# Side-chain replacements in a minibinder against a nitroreductase family protein

The target, a nitroreductase family protein from Eubacteriales: MELLDLMRKRQSCRDFSDRPVRKEELFQCVEAARIAPSGQNHQPWKFVIVHRKDLCRQVAKIAQQYGEFNRFCEPCPAFVVVQKRYLPGDRDIELDLGLCVMQLCLEAEALGLSTCMIGSFGAEQLSDLLELSPQEPPRLLVAVGYAADETHREKTRLPYEEVVTYLGEES

The starting design, a 64-residue minibinder: GKKVNVEDDDELRAFVEKFLKRNGINLFEKELKGLMGNVRFVFSGSATEDEISALLRKILIFAD

Computed backbone of the complex, before any changes:
């Protein structure tokens, strides 16, 4: 499968099967995240792989702190918690975290896994559960598993010409 | 701003579907129902369109 086809195939999965995920697959997904580029190579991330079933149940409950939209997390066999790694100074690291999480999700797709990036969850509760430093709070929660079916949603994008300018023509 | 009665299923659904369509966001039916439930969890009675939109953007941080 060509890389662009893989990028087109990847979608937010909100319907997971109960098929278990192997720890080696999770390690590989996080390795893809870990090698992402970052501003000045600061690598402003930490990762927690949540794979133990009792912890996954608690994470799924915390994911629903602000309502039932994230109820799809309940059967999820694994999560990756992406923390802000402490760095001195006031840095805007949001771009960097987006880069590593996109690499994680693409590697998962290449392994036949599906993911969902979750930004609305009980961050304080998750820090308490996983005994995380208050200086390194969770920023994103990624559900990882196999999709319950192969249903794919359409990805609607603005027309190419609305977002792309080509400056190569001679006239 | 304009208010939406979040307890009225048809009124809330109409607004959420309009938001999704305007932003090119495609959700399956069970996802849409979950999203509506989330709006009701956060707001009681009614909320402005801007308040609901802000919540939807936070929930759908990375829309496909």
């Amino acid at each position: 499968m060509e890389l662009l086809d893989l990028m087109r195939k990847r979608q937010s999965c909100r319907d997971f099967s109960d098929r278990p995920v192997r720890k080696e697959e999770l390690f590989q997904c996080v390795e893809a995240a870990r090698i992402a580029p970052s501003g000045q190579n600061h690598q402003p991330w930490k990762f927690v792989i949540v794979h133990r079933k009792d912890l996954c149940r608690q994470v799924a409950k915390i994911a629903q702190q602000y309502g039932e939209f994230n109820r799809f997390c309940e059967p999820c066999p694994a999560f990756v918690v992406v923390q802000k790694r402490y760095l001195p100074g006031d840095r805007d690291i949001e771009l960097d975290l987006g880069l590593c999480v996109m690499q994680l999700c693409l590697e998962a797709e290449a392994l036949g896994l599906s993911t969902c990036m979750i930004g609305s969850f009980g961050a304080e509760q998750l820090s308490d559960l996983l005994e995380l430093s208050p200086q390194e709070p969770p920023r994103l929660l990624v559900a990882v598993g196999y999709a319950a079916d192969e249903t794919h949603r359409e990805k609607t994008r603005l027309p190419y010409e609305e977002v792309v300018t080509y400056l190569g023509e001679e006239s | 701003g304009k208010k939406v009665n979040v307890e009225d299923d048809d009124e809330l659904r109409a607004f959420v579907e309009k938001f999704l369509k305007r932003n090119g966001i495609n959700l399956f039916e069970k996802e849409l129902k979950g999203l509506m439930g989330n709006v009701r969890f956060v707001f009681s009675g009614s909320a402005t369109e801007d308040e609901i939109s802000a919540l939807l953007r936070k929930i759908l941080i990375f829309a496909d």

The site consisted mostly of loops. The binder's second helix lay against the target loop from Tyr66 to Phe69 and also reached target Arg14 and Asp15. The binder loop preceding that helix met the target stretch from Thr151 to Thr156. In the binder's tail, Phe62 rested on target Met117 and Leu140, while the terminal Asp64 sat among target Arg10, Arg153 and Arg157.

All structures and binding effects described here were computed, not measured. Each trial was compared with the reference, meaning the best design up to that point.

## Trial 1: leucine 35 to histidine

In the presence of leucine 35 to histidine, predicted binding appeared greatly diminished, and the starting design remained the reference. Leu35, in the second helix, had packed against target Phe69. The variant could not be placed reliably, but a polar imidazole is probably a poor substitute for leucine against that ring.

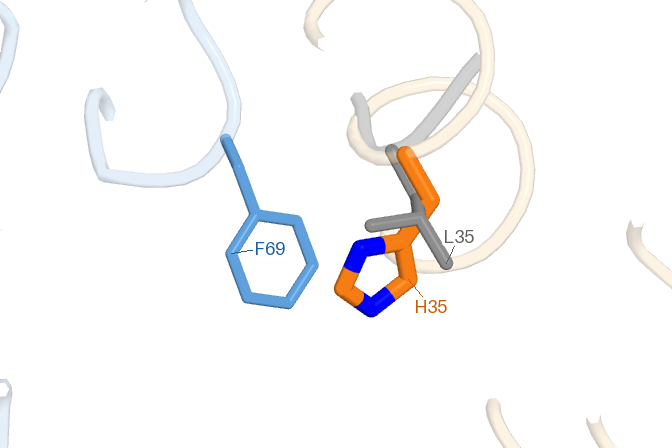
Leucine 35 to histidine, overlaid on the reference pose beside target Phe69, with the old side chain gray, the new one orange and the target blue. Only one of the repeated predictions is pictured each time, with dashes for its possible hydrogen bonds; the text counts only contacts that most of the models share.

## Trial 2: glutamate 31 to aspartate, glycine 34 to alanine

Incorporating glutamate 31 to aspartate and glycine 34 to alanine was predicted to boost affinity, and both were carried forward. The shorter Asp31 still touched target Arg14 but lost the salt bridges to it and to target Arg153. Ala34 packed against target Glu68 and Phe69, which glycine had hardly reached. Alanine also favors helices, although this trial alone could not divide the credit.

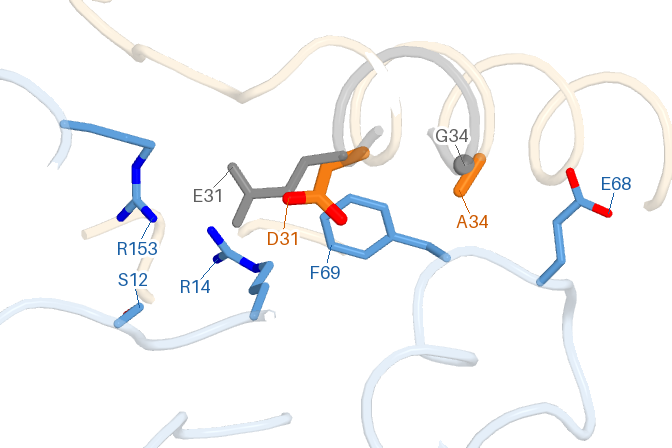
Glutamate 31 to aspartate and glycine 34 to alanine, with target Arg14, Glu68, Phe69 and Arg153.

## Trial 3: alanine 34 to arginine, asparagine 38 to glycine

With alanine 34 to arginine and asparagine 38 to glycine in place, the modelled binder plausibly bound worse, and neither was kept. Arg34 preserved alanine's packing but brought positive charge close to target Arg71. A helical turn away, Gly38 gave up asparagine's hydrogen bonds to the backbone of target Tyr66, Glu68 and Phe69. Either change could explain the decline.

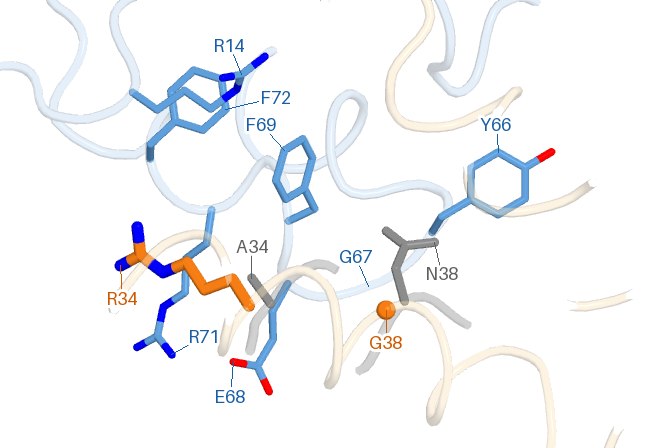
Alanine 34 to arginine and asparagine 38 to glycine, with target Tyr66 through Phe69 and Arg71.

## Trial 4: alanine 34 to valine, leucine 35 to proline

For alanine 34 to valine with leucine 35 to proline, predicted binding was sharply down, so the reference stood. Both original residues had leaned on target Phe69, and no dependable complex emerged without them. Proline lacks the amide hydrogen a helix needs, and branched valine also suits helices poorly, so the second helix may have been distorted.

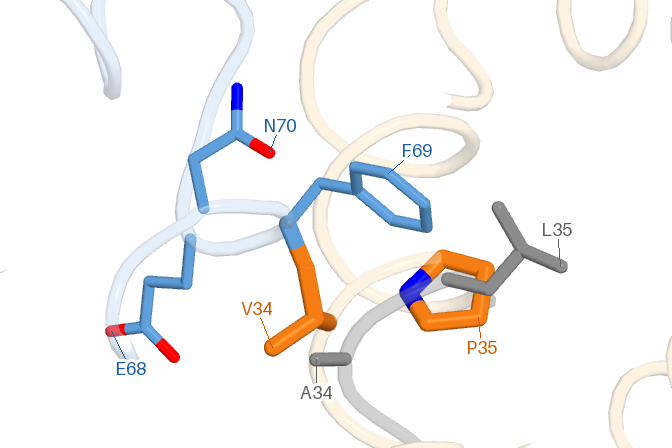
Alanine 34 to valine and leucine 35 to proline, with target Glu68, Phe69 and Asn70.

## Trial 5: alanine 34 to aspartate, aspartate 64 to asparagine

With alanine 34 to aspartate and aspartate 64 to asparagine, computed binding came out much weaker than for the reference, which was retained. Asp34 gained a salt bridge to target Arg71 but sat near the like charge of target Glu68. Asn64 lost the salt bridges to target Arg10 and Arg157. Repulsion at the helix and lost attraction at the tail may both have contributed.

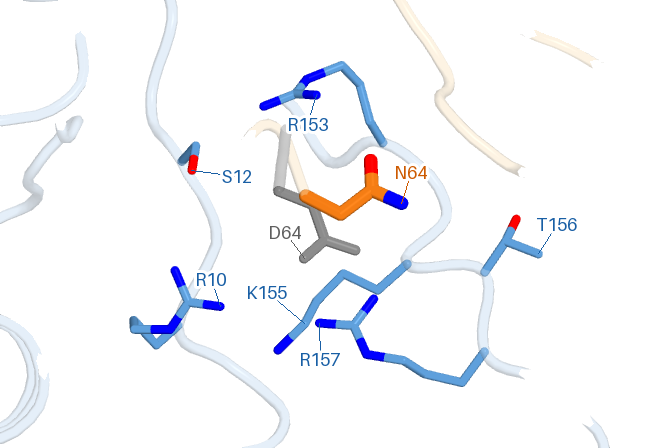
Aspartate 64 to asparagine, with target Arg10, Ser12, Arg153 and Arg157.

## Trial 6: aspartate 31 to isoleucine, phenylalanine 41 to methionine

In the presence of aspartate 31 to isoleucine and phenylalanine 41 to methionine, modelled binding appeared much diminished, and the pair was dropped. Ile31 touched target Arg14 and Phe69 but offered the arginine no opposite charge. Met41 kept phenylalanine's contact with target Gly67 but lost target Tyr66. Binder Ala34 also lost its packing, suggesting a less snugly seated helix.

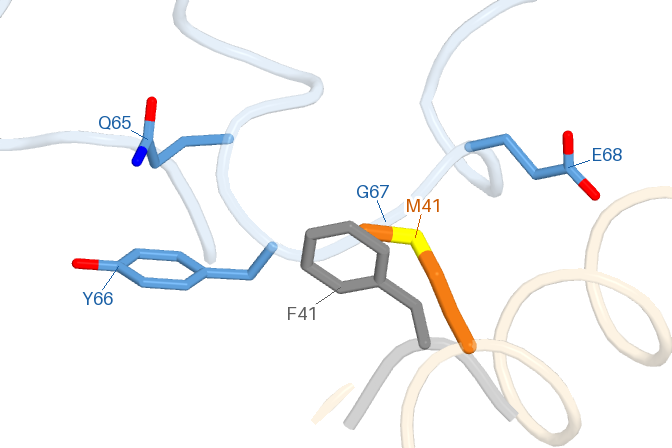
Phenylalanine 41 to methionine, with target Gln65 through Glu68.

## Trial 7: alanine 34 to arginine, asparagine 38 to lysine

Incorporating alanine 34 to arginine and asparagine 38 to lysine was predicted to reduce affinity severely, leaving the reference unchanged. Two long cations replaced compact residues that had fitted against the target's Tyr66 to Phe69 loop. The variant's placement was uncertain, so crowding and repulsion from target Arg71 were only possible explanations.

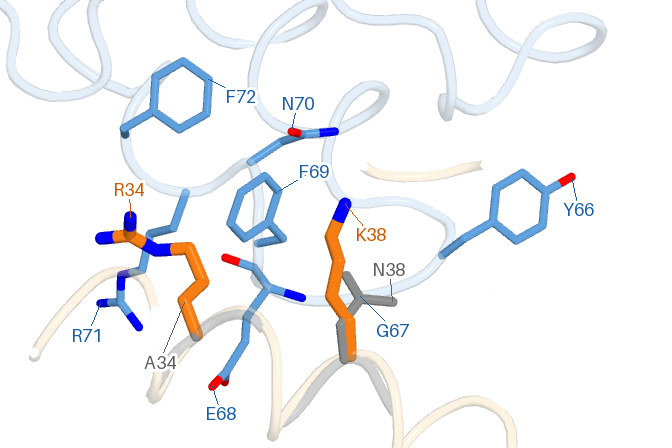
Alanine 34 to arginine and asparagine 38 to lysine, overlaid on the reference pose beside target Tyr66 through Phe72.

## Trial 8: valine 42 to isoleucine, alanine 63 to serine

With valine 42 to isoleucine and alanine 63 to serine in place, the modelled binder plausibly bound about the same, and neither was adopted. Binder position 42 only grazed target Tyr66 with either side chain. Ser63 lost alanine's backbone hydrogen bond to target Arg14, perhaps offset by a new salt bridge between binder Asp64 and target Arg153.

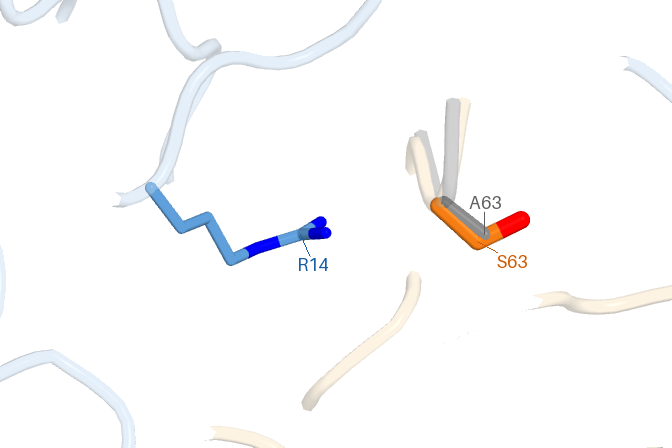
Alanine 63 to serine, with target Arg14.

## Trial 9: valine 42 to isoleucine, phenylalanine 62 to aspartate

For valine 42 to isoleucine with phenylalanine 62 to aspartate, predicted binding was far down, and the reference held. No trustworthy arrangement was obtained. The peripheral Ile42 had been tolerated in trial 8, so suspicion fell on Asp62, which put a carboxylate where a ring had covered the hydrophobic target residues Met117 and Leu140.

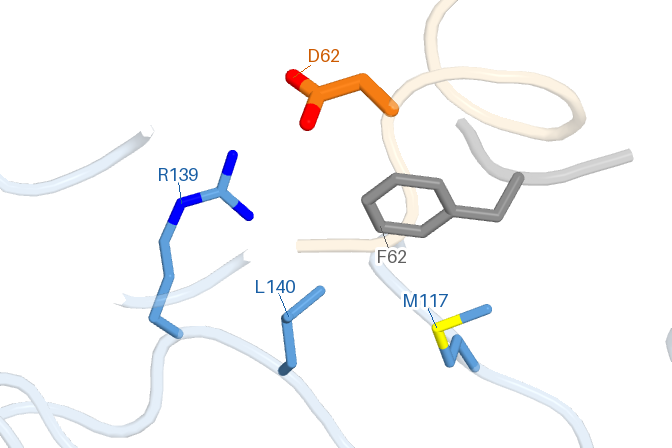
Phenylalanine 62 to aspartate, overlaid on the reference pose beside target Met117, Arg139 and Leu140.

## Trial 10: leucine 35 to threonine, lysine 58 to tyrosine

With leucine 35 to threonine and lysine 58 to tyrosine, computed binding came out weaker than for the reference, and both were discarded. In the third helix, Tyr58 packed against target Ser120, which lysine had only brushed. Thr35, however, scarcely reached target Phe69, and losing leucine's packing there may have outweighed that gain.

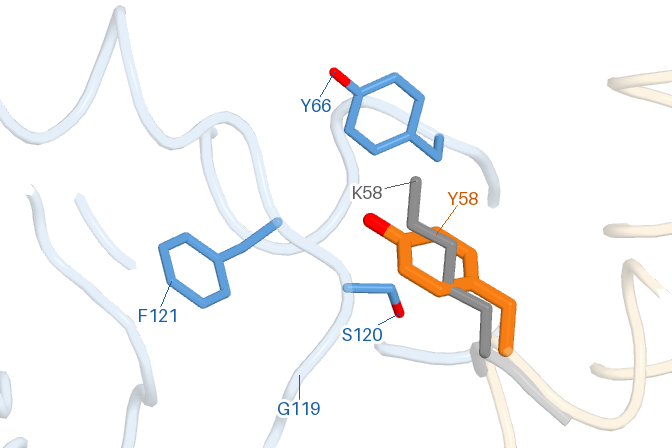
Lysine 58 to tyrosine, with target Tyr66 and Gly119 through Phe121.

## Trial 11: asparagine 38 to serine

In the presence of asparagine 38 to serine, predicted binding appeared enhanced, and this variant became the reference. Ser38 kept the hydrogen bonds to the backbone of target Tyr66, Glu68 and Phe69 while shedding asparagine's packing against target Gly67 and Phe69. No new contact explained the gain; perhaps a small hydroxyl satisfied the same loop with less crowding.

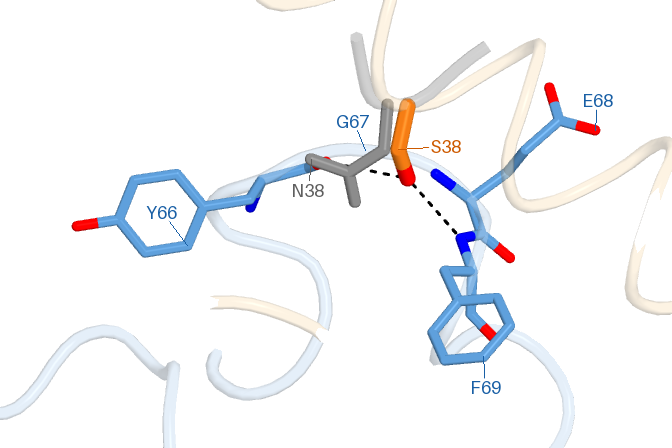
Asparagine 38 to serine, with target Tyr66 through Phe69.

## Trial 12: lysine 30 to leucine

Incorporating lysine 30 to leucine was predicted to reduce affinity, so lysine stayed. From the second helix, Lys30 had hydrogen bonded to the backbone of target Arg14 and lain against target Asp15. Leucine made no lasting contact, presumably because this polar patch had little to offer a hydrocarbon. The tail's contacts also rearranged.

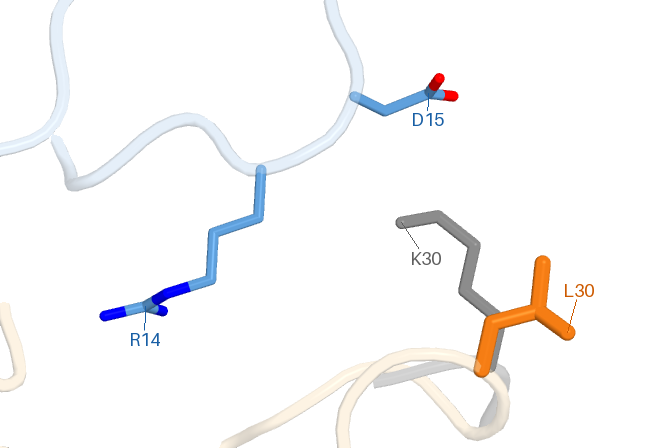
Lysine 30 to leucine, with target Arg14 and Asp15.

## Trial 13: aspartate 31 to glutamate, aspartate 64 to lysine

With aspartate 31 to glutamate and aspartate 64 to lysine in place, the modelled binder plausibly bound far worse, and the pair was rejected. Glu31 recovered its salt bridges to target Arg14 and Arg153. Lys64 lost the hydrogen bonds to target Arg10 and Ser12 and set a positive charge beside target Arg157, formerly a salt bridge partner. That reversal was the likelier cause, consistent with trial 5.

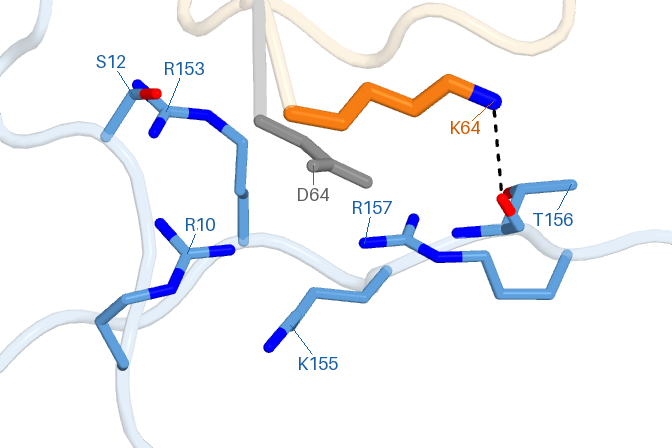
Aspartate 64 to lysine, with target Arg10, Ser12, Thr156 and Arg157.

## Trial 14: alanine 34 to glycine

For alanine 34 to glycine, predicted binding was down, and alanine was retained. Without the methyl group, packing against target Glu68 and Phe69 faded, and binder Ser38 lost its hydrogen bond to target Tyr66. This lone reversal isolated the value of Ala34 and suggested that it had contributed in trial 2.

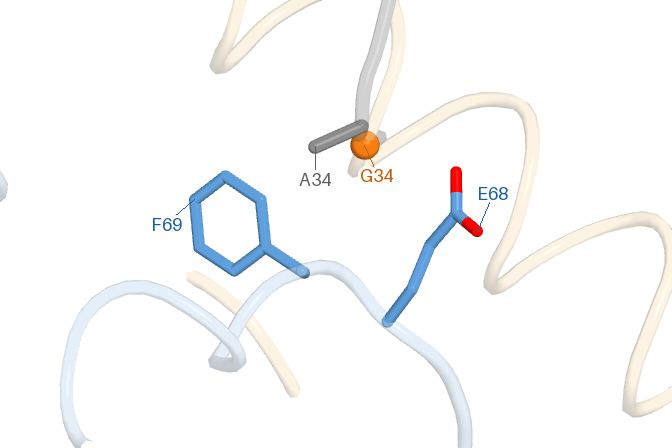
Alanine 34 to glycine, with target Glu68 and Phe69.

## Trial 15: asparagine 26 to glutamine, leucine 35 to tyrosine

With asparagine 26 to glutamine and leucine 35 to tyrosine, computed binding came out far weaker than for the reference, and neither was kept. From its loop, Asn26 had hydrogen bonded to target Arg153, Glu154 and Thr156. The longer glutamine might have upset that geometry, or tyrosine might have crowded target Phe69, but the variant's structure was too uncertain to tell.

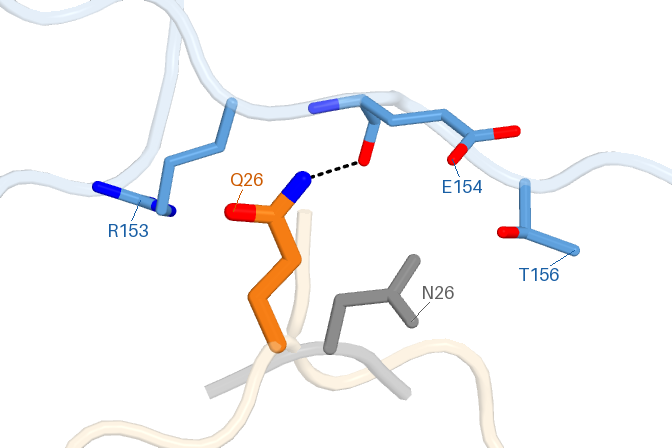
Asparagine 26 to glutamine, with target Arg153, Glu154 and Thr156.

## Trial 16: leucine 60 to serine

In the presence of leucine 60 to serine, predicted binding appeared essentially unaffected, and the reference kept leucine. Leu60 had rested on target Phe69, whereas Ser60 met target Gly119. Binder Ile61 made the opposite exchange, so the tail seemed to compensate by supplying another hydrophobic side chain.

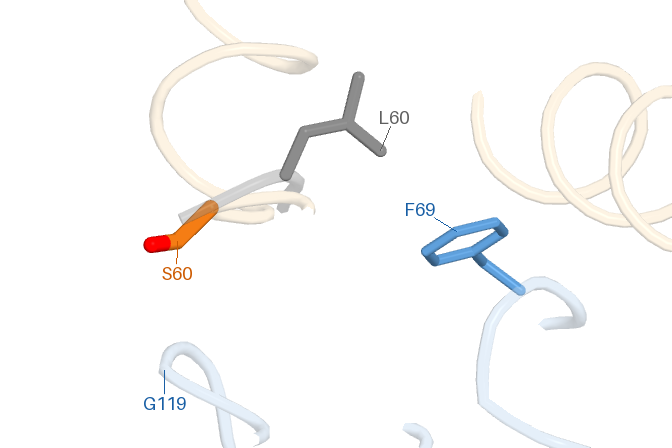
Leucine 60 to serine, with target Phe69 and Gly119.

## Trial 17: aspartate 31 to glutamate, isoleucine 61 to glutamate

Incorporating aspartate 31 to glutamate and isoleucine 61 to glutamate was predicted to boost affinity, and both entered the reference. The longer Glu31 again formed salt bridges with target Arg14 and Arg153. Glu61 traded isoleucine's packing against target Gly119 for a salt bridge to target Arg139, despite lying near the acidic target Glu94. Better charge pairing probably helped, although neither replacement was tested alone.

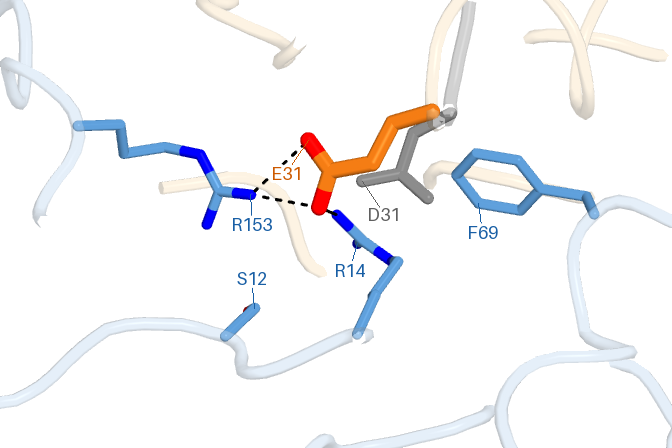
Aspartate 31 to glutamate, with target Ser12, Arg14, Phe69 and Arg153.

## Trial 18: phenylalanine 41 to lysine

With phenylalanine 41 to lysine in place, the modelled binder plausibly bound worse, so phenylalanine stayed. Lys41 still touched target Gly67 and added a hydrogen bond to the backbone of target Gln64. However, both this position and binder Leu55 lost their packing against target Tyr66, which the polar contact apparently could not make up for.

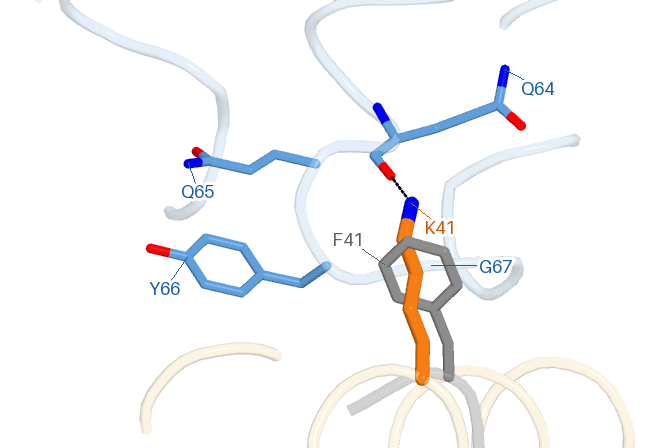
Phenylalanine 41 to lysine, with target Gln64 through Gly67.

## Trial 19: phenylalanine 41 to alanine

For phenylalanine 41 to alanine, predicted binding was down, and the reference was unchanged. Ala41 lost target Tyr66 and only skimmed target Gly67. Methionine, lysine and alanine had all failed to keep the tyrosine contact, suggesting that an aromatic ring suited this position.

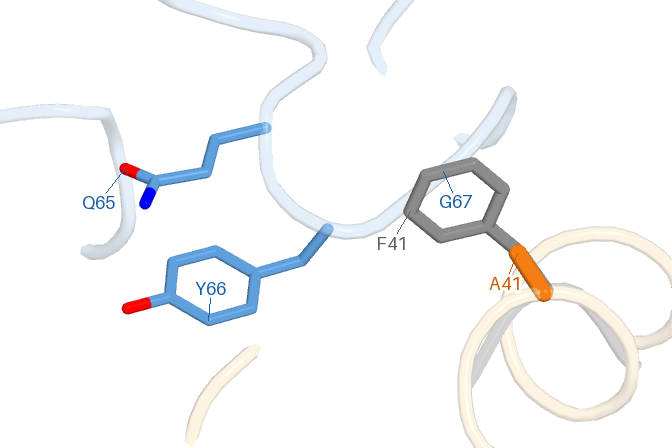
Phenylalanine 41 to alanine, with target Gln65, Tyr66 and Gly67.

## The final design

The best design came from trial 17: GKKVNVEDDDELRAFVEKFLKRNGINLFEKELKALMGSVRFVFSGSATEDEISALLRKILEFAD

It carried glycine 34 to alanine, asparagine 38 to serine and isoleucine 61 to glutamate, with position 31 back at its original glutamate. It was predicted to bind far better than the starting design, and its interface was modelled with confidence.

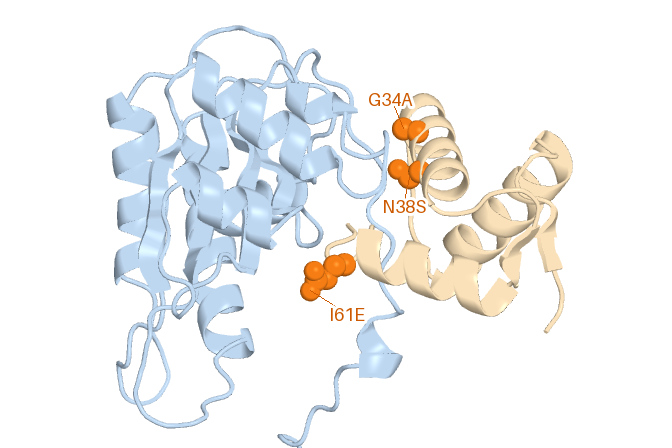
The final complex, with the target pale blue, the binder pale orange and the changed side chains Ala34, Ser38 and Glu61 as orange spheres.

## What this target wants from a binder

The predictions favored a helix fitted closely against the target's Tyr66 to Phe69 loop. On the binder, that meant a small methyl group at 34, leucine at 35, a compact hydrogen-bonding side chain at 38 and an aromatic ring at 41. In the tail, Phe62 covered the hydrophobic patch at target Met117 and Leu140.

Around this packing, the predictions favored complementary charge: acidic binder residues at 31, 61 and 64 facing the target's arginines, and Lys30 facing target Asp15. Binder Asn26 added hydrogen bonds. The evidence for positions 26, 31, 61, 62 and 64 came only from paired replacements and was therefore less certain. Binder positions 42, 60 and 63 appeared more tolerant.

The predictions disfavored designs with glycine or a charged residue at 34, any tested substitute for Leu35, glycine or lysine at 38, leucine at 30, no ring at 41 or 62, or a neutral or positive side chain at 64.